# Reading a minibinder interface on an ABM domain

The target is an ABM domain-containing protein from Alphaproteobacteria: MTNSIKVVARVMITPGNEDAFETYAAELSVATRAEAGCLSYHLHRHLNQKGVYVFVEEWASRQVWEQHMSGEAIRAFNRQLPAGTIAHIEIHPLEQIA

The starting design is a 72-residue minibinder: SRAEELIQEIMRRLLKKPFGGDFTAEITELENLVAEAEEEVAKEDNPKNAQLLREAKALVKKRREYQDRINQ

This is the structural model for those sequences.
């Protein structure tokens, strides 16, 4: 059994693009939760920072997550977003140590 | 499982078709897949698949509602 990992992805959306992002990201989230090896995948709106969102994810292994990051759902999501919709993104794959 | 395969296919098709344009035939096909997936989910006891199907069905309904508005 391989070790599961968590992933936290913080996304800052260009002002005015929040509704489009939320719409397409909801579809991405449901598609991703249906993928083999996705243990959980949830999108959150930051409570204090307008335009900031956080994906909180759990995957059966790092390899499965890496396959997802190069997979069809991510590519389709990126293609649907107007250019410049994502102003900044930080992706943090994580190993639990406590 | 067959339910997981159908849910994955529904989501793959949704992701390929952005909002806008005339997707009436594709939405009808999605609705048929949802109905088939409902039959398969009913045969199993898998809360994850049941929840995923509810979410997928809601997304297909939004696409239908959008398409109906622009077709009027």
């Amino acid at each position: 059994m391989t070790n599961s990992i968590k992933v936290v992805a913080r996304v800052m959306i260009t002002p005015g693009n929040e509704d489009a992002f939320e719409t397409y990201a909801a579809e991405l989230s449901v598609a991703t939760r249906a993928e083999a090896g996705c243990l959980s995948y949830h999108l959150h709106r930051h409570l204090n920072q307008k335009g900031v969102y956080v994906f909180v994810e759990e995957w059966a292994s790092r390899q499965v997550w890496e396959q997802h990051m190069s997979g069809e759902a991510i590519r389709a999501f990126n293609r649907q977003l107007p250019a410049g919709t994502i102003a900044h993104i930080e992706i943090h794959p994580l190993e639990q140590i406590a | 499982s067959r339910a997981e395969e159908l849910i994955q296919e529904i989501m793959r098709r949704l992701l390929k078709k952005p909002f806008g344009g005339d997707f009436t035939a594709e939405i009808t096909e999605l609705e048929n897949l949802v109905a088939e997936a409902e039959e398969e989910v009913a045969k199993e006891d898998n809360p994850k698949n049941a929840q995923l199907l509810r979410e997928a069905k809601a997304l297909v309904k939004k696409r239908r509602e959008y398409q109906d508005r622009i077709n009027q």

The site is mostly helical, formed by target residues from D19 to A34 and from E72 to Q80. It mixes small nonpolar side chains (V30, A31, A34) with charged ones (E27, R33). The binder faces it with helix 1, the following loop and helix 3.

All structures and binding outcomes here are predicted by computation, and none is measured. Each variant carries one binder mutation and is compared with the parent, the best design up to that point.

## Helix 1

Q: What does R12D, a charge reversal, do?

A: The variant is predicted to bind more weakly. Binder R12 has no steady target contact, and the variant cannot be placed with confidence, so the contacts leave the loss unexplained.

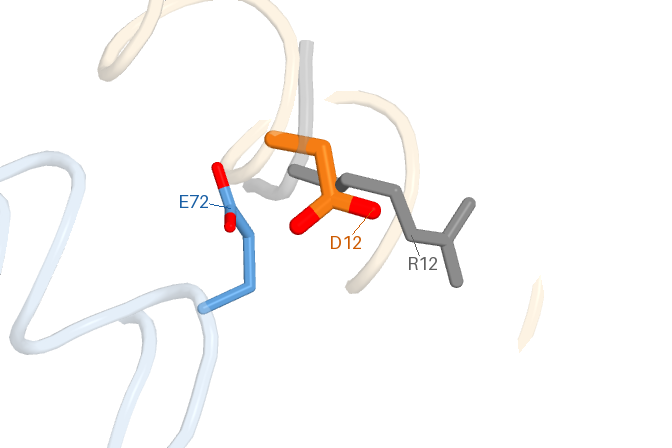
R12D is shown near target E72, with the old side chain gray, the new one orange and the target's residues blue. Throughout, dashed lines are the polar contacts of just the one model drawn; the description keeps to bonds found in a majority of the models.

Q: How does L15R fare?

A: The modelled interaction gets much weaker. Binder L15 packs against target E27, A31 and A73, and its backbone hydrogen-bonds to target Q80. No reliable pose emerges with arginine, whose long, charged side chain probably suits this alanine-lined spot poorly.

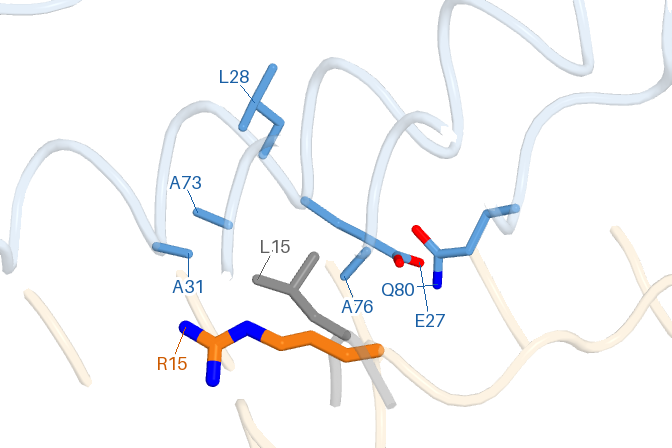
L15R is shown with target E27, L28, A31, A73, A76 and Q80.

## The middle of helix 3

Q: E55D keeps the charge and shortens the side chain. What follows?

A: Predicted binding weakens. Binder E55 lies against target V30 and forms a salt bridge with target R33. The variant's pose is uncertain, but aspartate, one carbon shorter, may struggle to reach both.

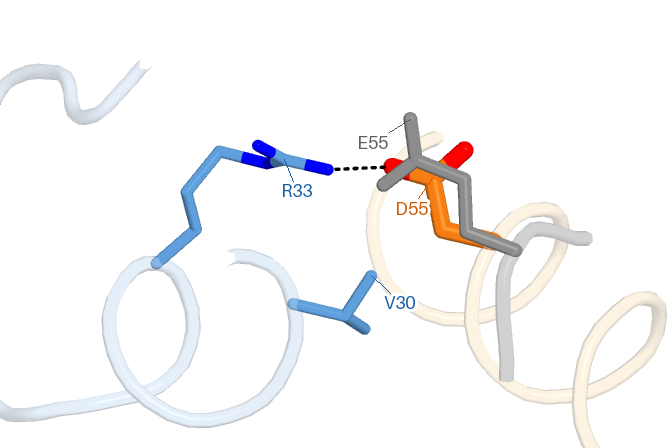
E55D is shown with target V30 and R33.

Q: What is the effect of L59H?

A: The modelled interaction gets weaker. Binder L59 rests on target E27 and V30. Histidine yields no dependable pose, and its flat, polar ring is plausibly a poor substitute for leucine's hydrocarbon surface.

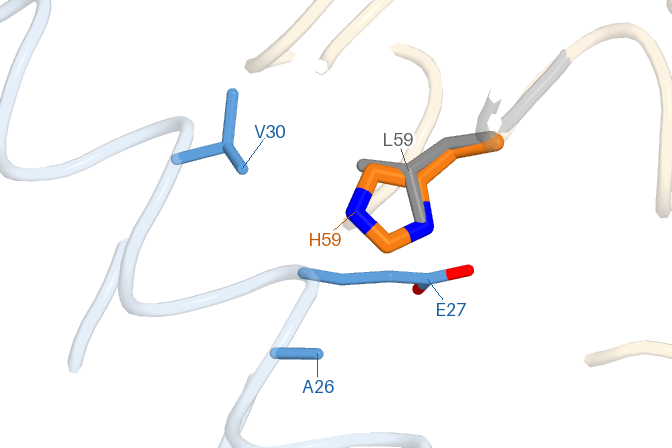
L59H is laid onto the parent's pose, beside target A26, E27 and V30.

Q: What happens with an aromatic ring at position 55, in E55Y?

A: This variant is predicted to bind more weakly. Its placement is unresolved, but tyrosine lacks the charge for the salt bridge to target R33. Taken with E55D, this suggests that both charge and reach matter.

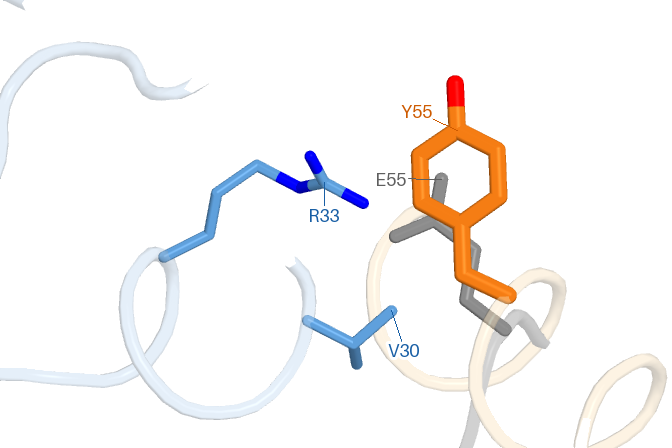
E55Y is shown with target V30 and R33.

## The loop and its flanking contacts

Q: How does the loop mutation K17L compare?

A: It is predicted to bind much more tightly and becomes the parent. Binder K17 only grazes target Q80, whereas L17 makes a backbone hydrogen bond to it. Binder K16 also gains packing on target E72, and binder F19 on target Y24. Since the new bond uses the backbone, the benefit may come from how the loop settles.

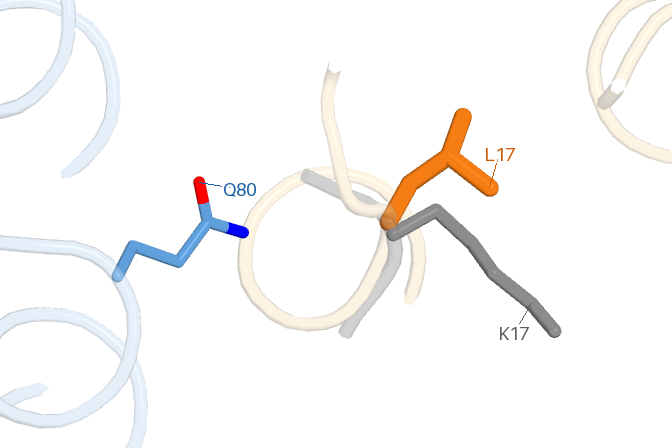
K17L is shown with target Q80.

Q: What does R63N do on helix 3?

A: Predicted binding falls sharply. Binder R63 forms a salt bridge with target E27, which short, neutral asparagine cannot reproduce. That loss is the likely cause, although the variant has no trustworthy pose.

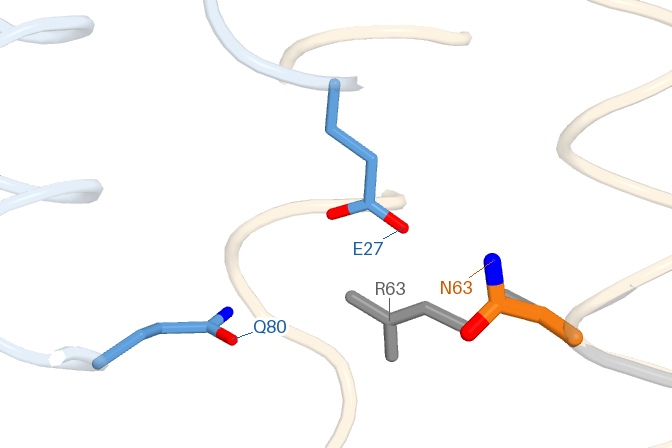
R63N is laid onto the parent's pose, beside target E27 and Q80.

Q: L59I moves a branch point in the side chain. What is the result?

A: The modelled interaction is about the same, and the parent keeps L59. Isoleucine packs on target E27 and V30 just as leucine does. Set beside L59H, this suggests that aliphatic character matters more here than exact shape.

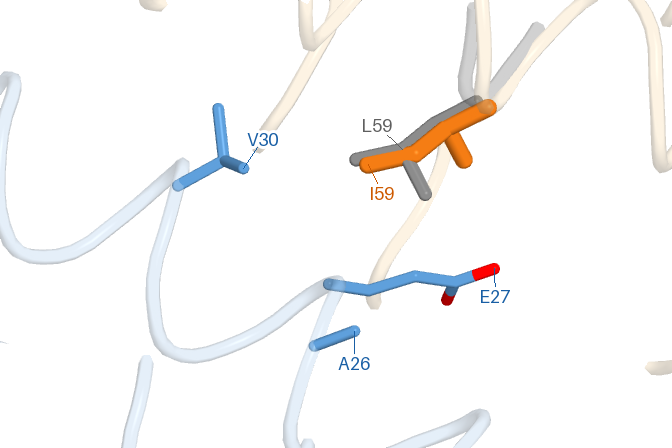
L59I is shown with target A26, E27 and V30.

Q: What happens when L17Q puts a polar side chain in the loop?

A: Predicted binding is essentially unchanged, so L17 stays. Glutamine preserves the backbone hydrogen bond to target Q80. The earlier gain therefore seems to owe more to replacing lysine than to adding a hydrophobic group.

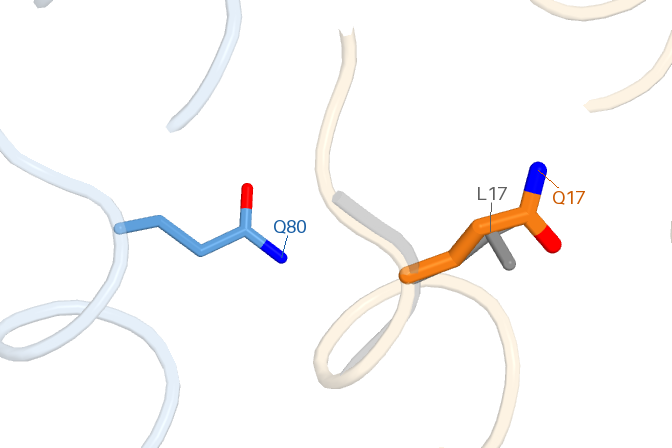
L17Q is shown with target Q80.

Q: How does a larger hydrophobic residue, L15F, fare near the end of helix 1?

A: The variant is predicted to bind far more weakly. Leucine's packing on target E27, A31 and A73 gives way to an uncertain pose. Hydrophobicity alone appears insufficient, perhaps because the ring is too bulky.

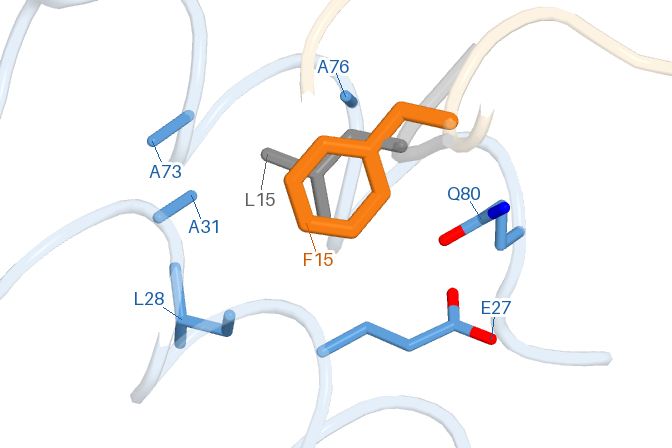
L15F is shown with target E27, L28, A31, A73, A76 and Q80.

Q: What about a flexible chain in the same place, L15K?

A: The modelled interaction becomes much weaker, and no clear binding arrangement emerges. Like arginine, lysine would bring a charge to the spot where leucine packs. All three substitutions point to a snug, nonpolar fit.

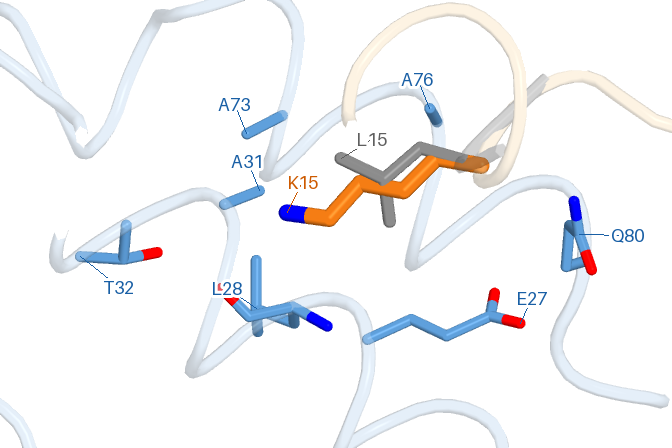
L15K is laid onto the parent's pose, among target residues including E27, A31, T32 and A73.

Q: F19L trades a ring in the loop for a branched chain. What follows?

A: The modelled interaction gets stronger, and F19L joins K17L in the parent. Binder L19 keeps the packing on target T23 and Y24 and adds a backbone hydrogen bond to Y24. Binder L15 gains contact with target L28, while binder K16 loses its packing on target E72. The smaller side chain may let the loop sit closer.

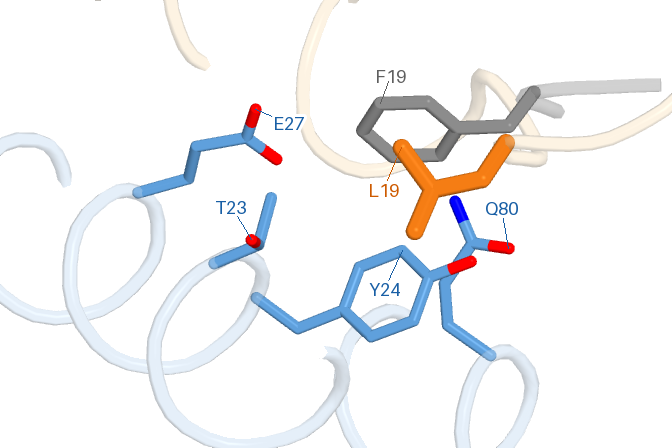
F19L is shown with target T23, Y24, E27 and Q80.

## Along helix 3 and the tip of helix 1

Q: What does L52D do on helix 3?

A: Predicted binding is much weaker. Binder L52 packs against target R33 and A34. The variant cannot be positioned reliably, but short, charged aspartate probably fails to supply that packing, even with an arginine nearby.

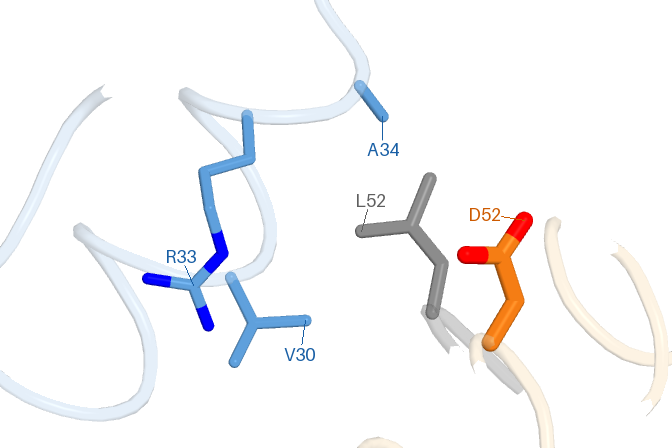
L52D is shown with target V30, R33 and A34.

Q: A56Y enlarges a residue one turn further along. How does it fare?

A: It is predicted to bind much more weakly. Binder A56 scarcely reaches target V30, while Y56 packs on it. Binder L14 gains contacts with target E27 and Q80, and binder L15 with target A76. However, binder Q8 loses its hydrogen bond to the backbone of target A34, and binder M11 and L15 lose their packing on target E27. The ring may shift helix 1 on the target, costing more than the new contacts return.

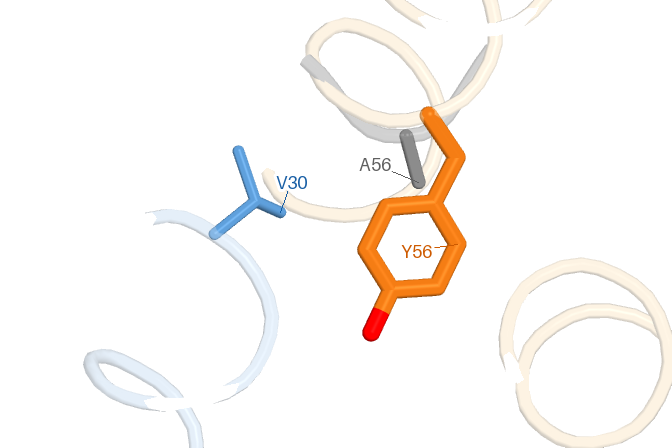
A56Y is shown with target V30.

Q: What is the effect of K16N, at the tip of helix 1?

A: Predicted binding holds about level, and the parent keeps K16. Lysine only brushes target E72 and Q80, whereas asparagine hydrogen-bonds to target R79 and makes a backbone bond to Q80. Binder L17 loses its own bond to that glutamine, so the changes may offset one another.

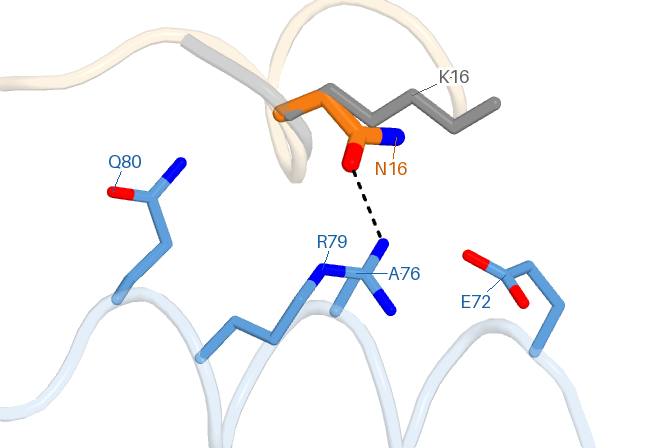
K16N is shown with target E72, A76, R79 and Q80.

Q: What happens when L52P places proline in helix 3?

A: The modelled interaction gets weaker. Position 52 no longer packs on target R33 and A34. Binder Q8 loses its bond to target A34, and binder L15 its contact with target L28. New contacts from binder L14, K16 and L19 apparently do not compensate, and proline may also strain the helix.

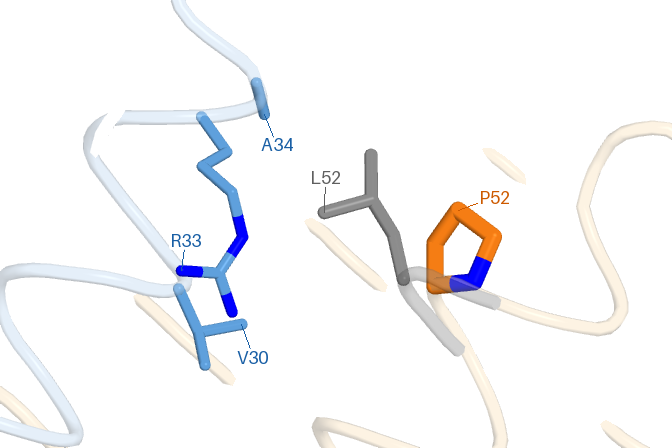
L52P is shown with target V30, R33 and A34.

Q: How does Y66R, late in helix 3, compare?

A: The variant is predicted to bind more tightly and becomes the parent. Binder Y66 has no lasting target contact, but R66 forms a salt bridge with target D19 and a hydrogen bond to target T23. Arginine's reach and charge probably extend the interface. Binder L14 also gains packing on target E27, and binder L19 on target A20, while the backbone bond to target Q80 passes from binder L17 to K16.

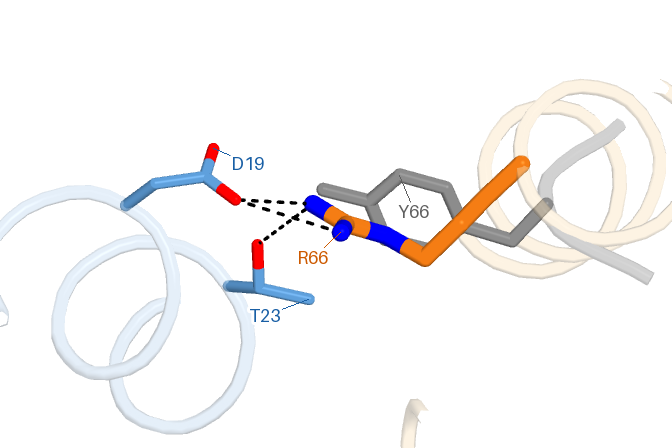
Y66R is shown with target D19 and T23.

Q: What does a positive charge at position 52, L52K, do?

A: Predicted binding drops steeply. Lysine makes no steady contact where leucine packs on target R33 and A34, perhaps because R33 repels it. Binder L17 regains its backbone bond to target Q80, but binder L15 loses contact with target L28. All three replacements at position 52 suggest that leucine's packing is hard to spare.

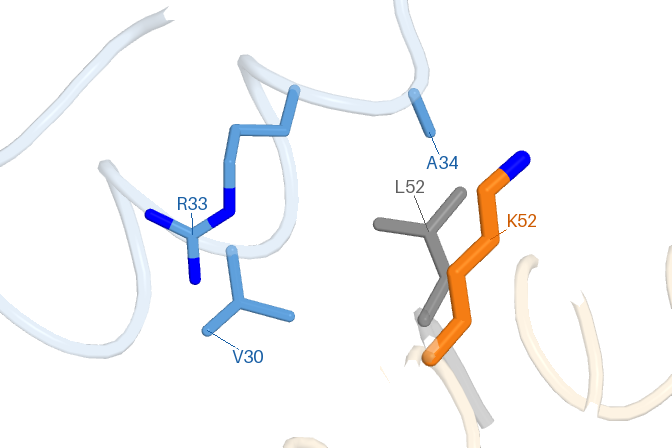
L52K is shown with target V30, R33 and A34.

## The whole interface

The best design carries K17L, F19L and Y66R. Its interface is modelled with confidence, and it is predicted to bind much more tightly than the start.

Its sequence is: SRAEELIQEIMRRLLKLPLGGDFTAEITELENLVAEAEEEVAKEDNPKNAQLLREAKALVKKRRERQDRINQ

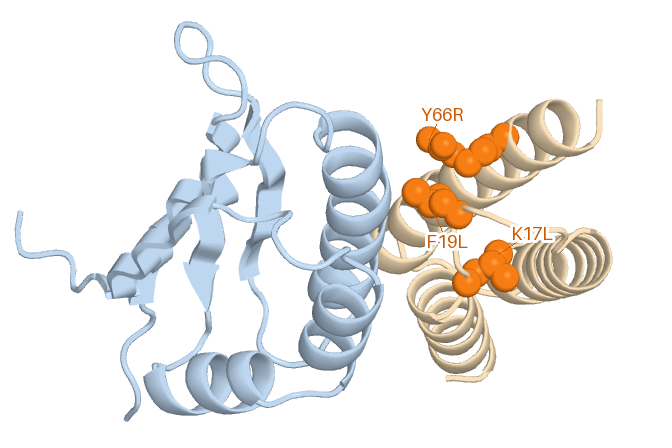
The final complex has the target in pale blue and the binder in pale orange, with the side chains changed by K17L, F19L and Y66R as orange spheres.

The predictions favor a core of medium-sized aliphatic side chains. Binder L15 fits against target E27, L28 and A73, and binder L52 against target R33 and A34. Leucine or isoleucine at position 59 covers target E27 and V30. Binder Q8, M11 and L14 add contacts, though no variant tests them.

Around this core, the models favor long, charged side chains that reach a partner: binder E55 to target R33, binder R63 to target E27, and binder R66 to target D19. In the loop, they prefer leucine or glutamine to lysine at 17, and leucine to phenylalanine at 19, with backbone hydrogen bonds to target Q80 and Y24.

The predictions argue against charge at binder positions 15 and 52, aromatic rings at 15, 55, 56 and 59, proline at 52, aspartate at 12, and shorter side chains in place of the salt bridges at 55 and 63.